The target, a bacterial acyltransferase: MPPNPYNAHARITGEPVIGEGTWIGAFTVLDGGGGLLRIGDGCDIAAGAQIYTHSSMRRCVSGRAYGAVDREAVSIGNHVFVGPHVTIMPGVSVGDSAAILAGSVVTRDVAARSLVAGVPARPIGHLDIDGAEVRVVYHRAEQDPGTAV

The starting antibody Fv: VH: EVQLQESGPSLVKPSQTLSLTCSVTGDSITDGFRSWIRKFPGNKLEYMGYIFPDGDILYHPSLKSRISITRDTSKNQYYLQLNSVTTEDTATYYCASLNGAVWGAGTTVTVSS VL: DIVLTQSPATLSVTPGDSVSLSCRASQSVKFALHWYQQKSHESPRLLIKYVDLLESGIPSRFSGSGSGTDFTLSINSVETEDFGMYFCQQAKRGSLTFGGGTKLEIK

The site combines the acidic loop residues E15, E72 and D109 with nonpolar V17 and L36, the glycines G33 to G35, and basic R38 and R71. Target residues carry no prefix, while H: and L: mark the antibody's heavy and light chains, each numbered sequentially. All structures and binding effects here are computed, not measured. Each mutant is made from, and compared with, the incumbent, the best design so far.

What does H:D31K + H:F52Y + L:K92R do to the starting design?

Computed binding goes up, and this mutant becomes the incumbent. In CDR-H1, H:K31 packs against E15, which the aspartate only grazed, so replacing a like charge plausibly helps. H:Y52 keeps the contacts with G34 and R71. L:R92 retains a backbone hydrogen bond with A73 but loses the lysine's links to E72 and G91. No mutation can be credited alone.

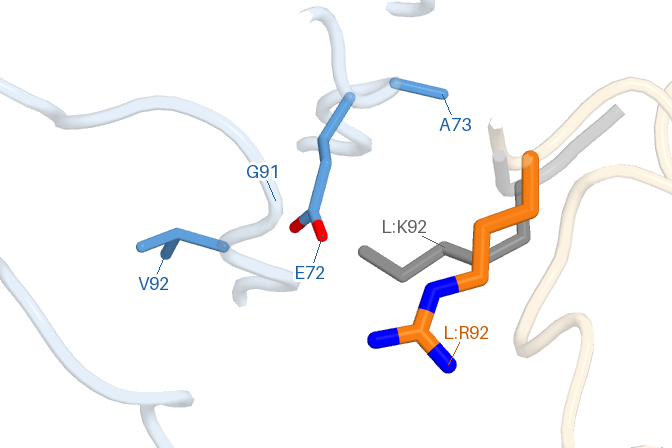
L:K92R near E72, A73 and G91, with the old side chain gray, the new one orange and target residues blue. These views use one predicted model apiece and draw its polar contacts as dashes; the text counts only contacts that most of the models share.

How does H:D56E + L:L53F compare?

It ranks worse and is dropped. H:E56 still forms a salt bridge with R71, and L:F53 lies against R38 as the leucine did, so the contacts leave the decline unexplained.

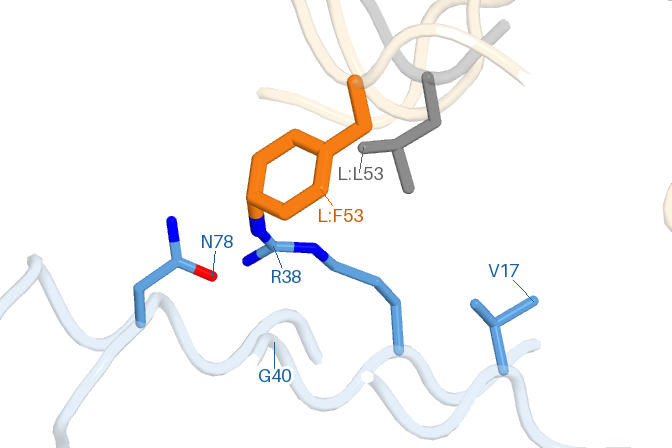
L:L53F beside target V17 and R38.

What follows from L:G94P + L:L96F in CDR-L3?

Predicted binding is stronger, and both mutations are kept. Neither position had a lasting contact before; now L:P94 brushes R71 and L:F96 brushes L36. L:R92 also gains a salt bridge with E72, perhaps because the loop is better positioned.

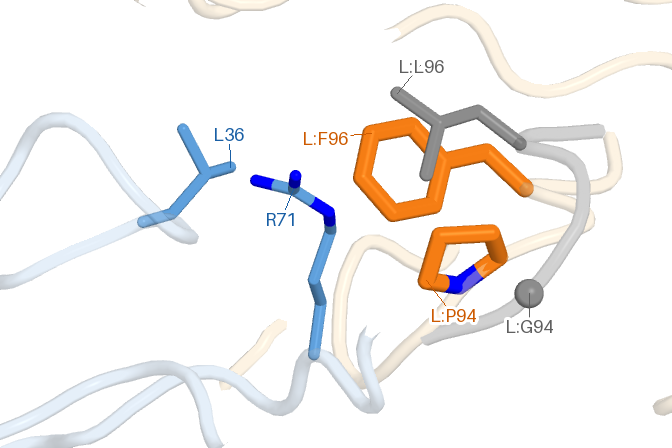
L:G94P + L:L96F with target L36 and R71.

How does H:L98R + L:A91G fare?

It ranks better and takes over as the incumbent. In CDR-H3, H:R98 trades the leucine's packing against L36 for a backbone hydrogen bond to E15, and H:R34 gains a salt bridge to the same glutamate. L:G91, like the alanine, only skims L36 and A73. Fuller engagement of E15 may explain the gain.

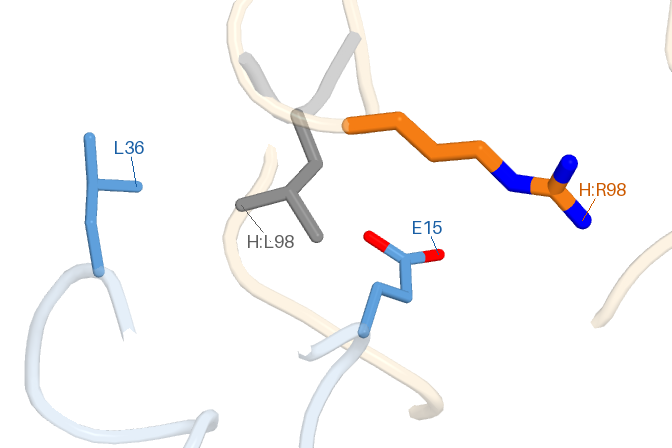
H:L98R with target E15 and L36.

What happens with H:Y52L + H:R98P + L:G91Y?

Computed binding goes down sharply, so the incumbent stays. Proline has no amide hydrogen to donate, and H:P98 loses the backbone bond to E15. New packing, of H:L52 against G34 and L:Y91 against L36, does not rescue the mutant.

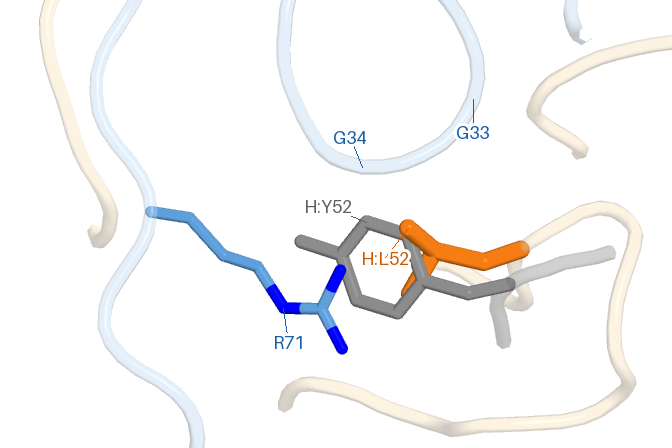
H:Y52L near target G33, G34 and R71.

What is the effect of L:F31L + L:R93G?

The pair is predicted to impair binding greatly and is discarded. L:L31 sits more firmly against S75 than the phenylalanine did, but L:G93 gives up the salt bridge with E72, the likelier source of the damage.

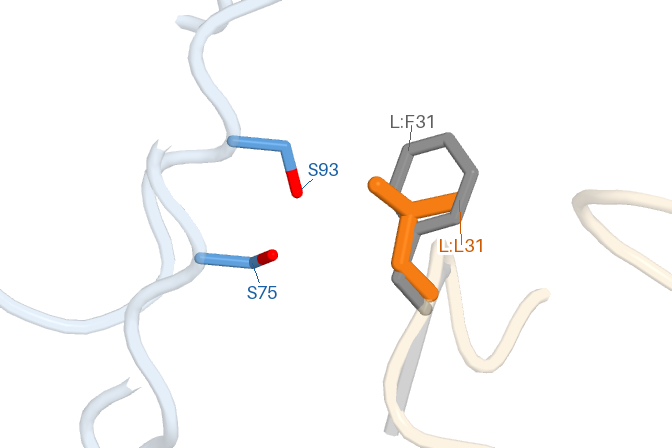
L:F31L beside target S75 and S93.

Where does H:R34N + L:R93D rank?

Far worse than the incumbent. The salt bridges from H:R34 to E15 and from L:R93 to E72 both vanish, and neither replacement holds a contact. The aspartate may also be repelled by E72.

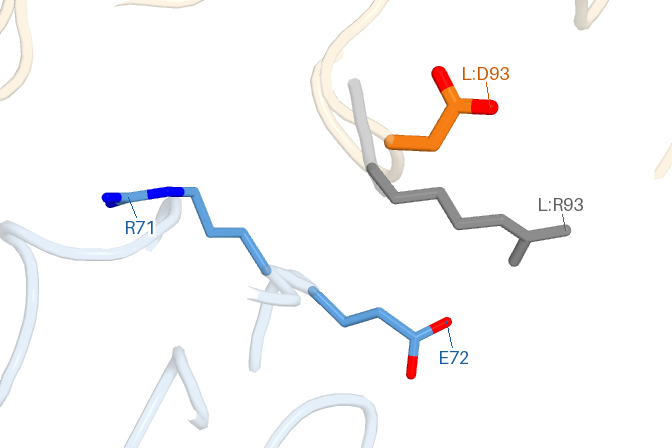
L:R93D with target R71 and E72.

How about H:R34K + H:P53E + L:F31P?

Predicted binding is about the same, and the incumbent remains. H:K34 loses the E15 salt bridge despite keeping its charge. H:E53 exchanges packing against G33 for a hydrogen bond to the G14 backbone, and L:P31 settles against S75. Gains may offset losses, or that bridge may be dispensable.

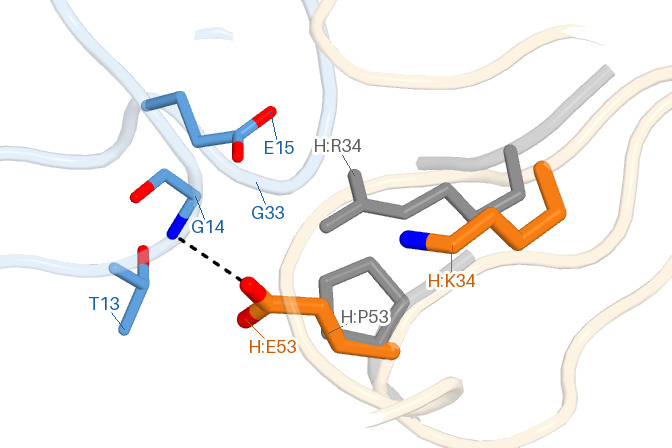
H:P53E + H:R34K near target G14, E15 and G33.

What does H:D27G + H:K31E + L:Y50H do?

By the model, this mutant is far less likely to bind, and it is set aside. H:G27 removes a negative charge near E15, but H:E31 introduces another and loses the lysine's packing against E15 and backbone hydrogen bond with G14. The H:R34 bridge goes too. The smaller L:H50 still reaches V17 and R38, but no longer L36.

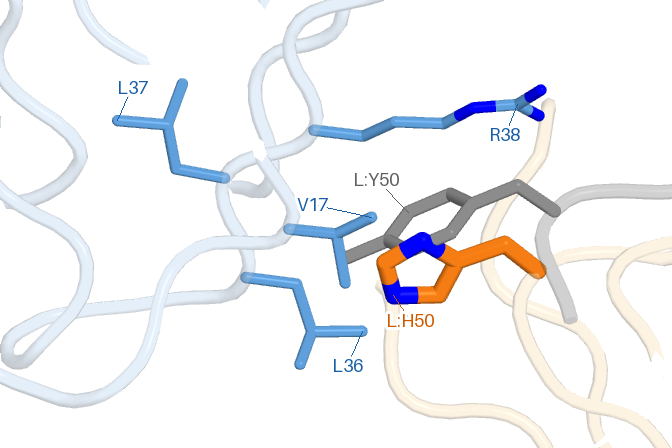
L:Y50H with target V17, L36 and R38.

What comes of H:K31N + L:P94F?

Predicted binding is much weaker, and neither mutation is kept. H:N31 loses the G14 bond and only grazes E15, while H:R34 loses its bridge. L:P94 rests against R71 in the incumbent, whereas the phenylalanine finds no stable partner. A new salt bridge from H:D54 to R71 apparently cannot compensate.

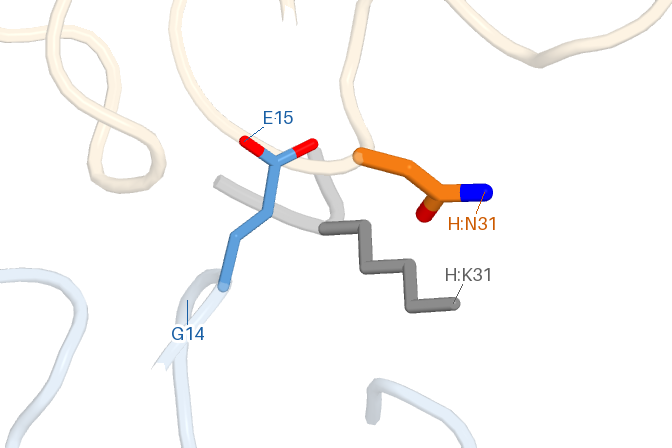
H:K31N beside target G14 and E15.

How does H:K31H + H:N99G + L:K30H perform?

It ranks far worse, leaving the incumbent in place. H:H31 contacts P2 instead of G14 and E15, the H:R34 bridge breaks, and H:G99 loses the packing against L36. L:H30 meets S93 and hydrogen-bonds to D109, but lacks the lysine's D109 salt bridge and bond to the G91 backbone. Histidine, being mostly neutral, is probably a poor substitute for lysine beside these acids.

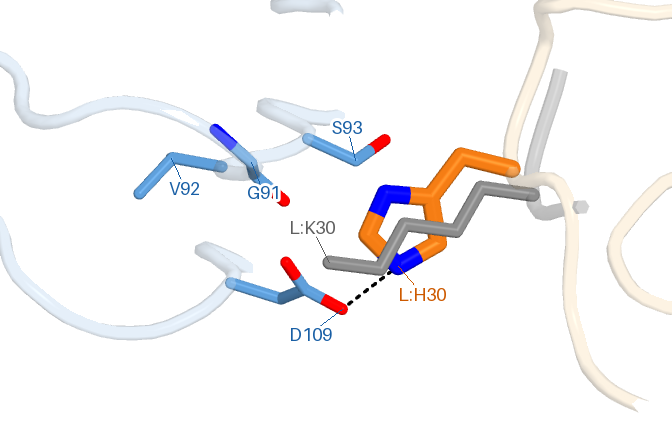
L:K30H near target G91, S93 and D109.

Which way does H:R98I + L:G91T move computed binding?

It goes down, and the mutant is dropped. L:T91 packs against L36 and H:F33 gains contacts along G33 to G35, but E15 loses both the backbone bond from H:R98 and the H:R34 bridge. Added packing again seems a poor trade for polar contacts with E15.

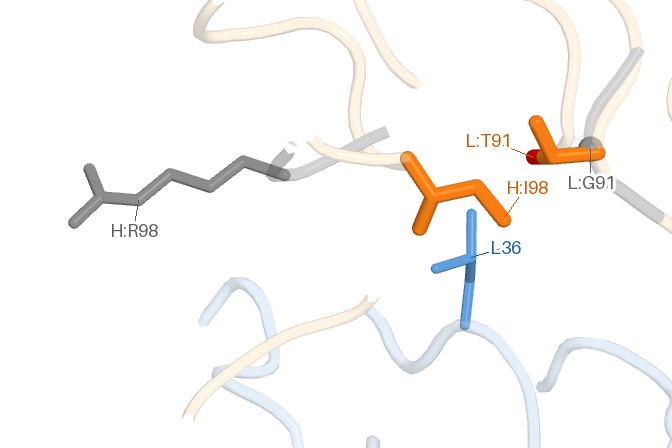
H:R98I + L:G91T near target L36, with the old binder laid onto the new pose.

What results from H:L58I + L:A32P?

The pair is predicted to impair binding and is not retained. H:I58 shifts a glancing contact from A68 to V69 and R71, while L:P32 presses more closely on A73. These contacts offer no clear cause.

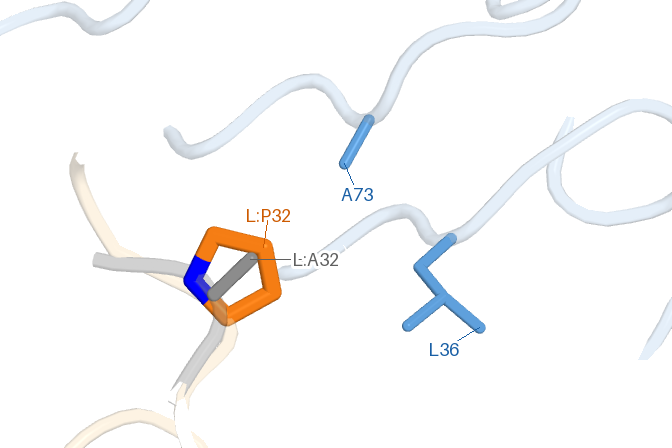
L:A32P with target L36 and A73.

How does H:K31Q + L:Y50K turn out?

Computed binding falls steeply, and the incumbent stands. The mutations remove the lysine that engages G14 and E15 and the ring that covers V17, L36 and R38. The mutant cannot be placed reliably on the target, so its contacts are unknown, though a lysine near R38 could be repelled.

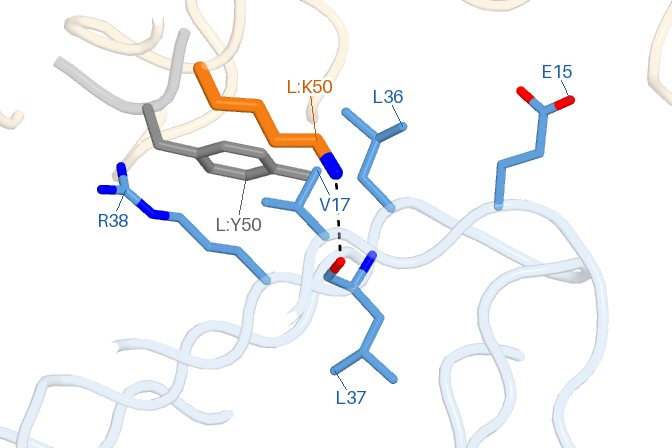
L:Y50K with target V17, L36 and R38.

What does H:G32V + L:F96L bring?

The mutant is less likely to bind, by the model, and is discarded. H:V32 packs against G14 and E15, which the glycine only skimmed, and H:K31 replaces H:R34 as the salt-bridge partner of E15. L:L96 loses the light touch on L36. Either mutation could be responsible.

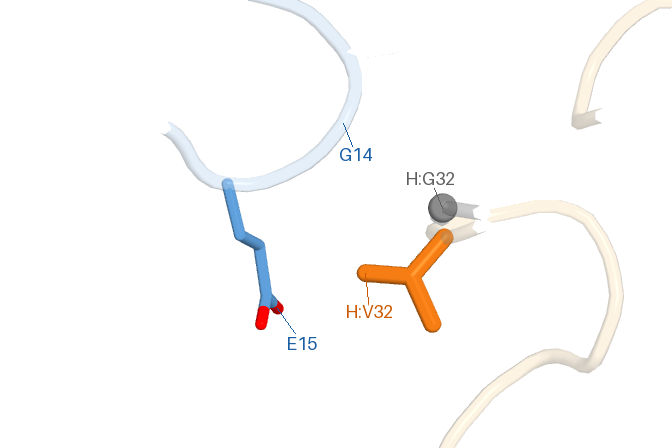
H:G32V beside target G14 and E15.

The best design overall carries H:D31K + H:F52Y + H:L98R + L:A91G + L:K92R + L:G94P + L:L96F. It ranks far better than the start, and its interface is predicted with confidence.

Its sequence: VH: EVQLQESGPSLVKPSQTLSLTCSVTGDSITKGFRSWIRKFPGNKLEYMGYIYPDGDILYHPSLKSRISITRDTSKNQYYLQLNSVTTEDTATYYCASRNGAVWGAGTTVTVSS VL: DIVLTQSPATLSVTPGDSVSLSCRASQSVKFALHWYQQKSHESPRLLIKYVDLLESGIPSRFSGSGSGTDFTLSINSVETEDFGMYFCQQGRRPSFTFGGGTKLEIK

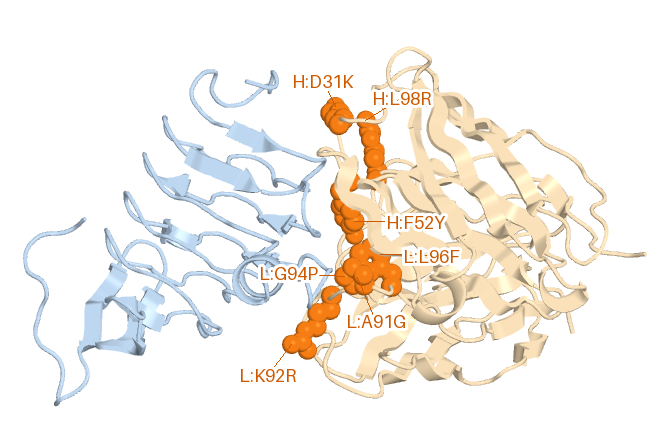
The final complex, with the target pale blue, the binder pale orange and side chains that differ from the start as orange spheres.

The predictions favor a binder that meets this target's acidic loops with positive side chains: H:K31, H:R34 and H:R98 around E15, L:R92 and L:R93 at E72, and L:K30 at D109. Several also make hydrogen bonds involving backbone atoms, so geometry probably matters alongside charge. Target R71 takes the acidic H:D56, with packing from H:Y52 and L:P94. The nonpolar patch at V17 and L36 suits the aromatic rings of L:Y50 and H:F33, supported by H:N99.

The predictions disfavor mutants that put neutral or acidic residues in place of H:K31, H:R98 or L:R93, replace L:Y50, or enlarge L:G91, even when packing is gained elsewhere. Because every mutant combines mutations, these preferences are inferred from recurring patterns rather than isolated effects.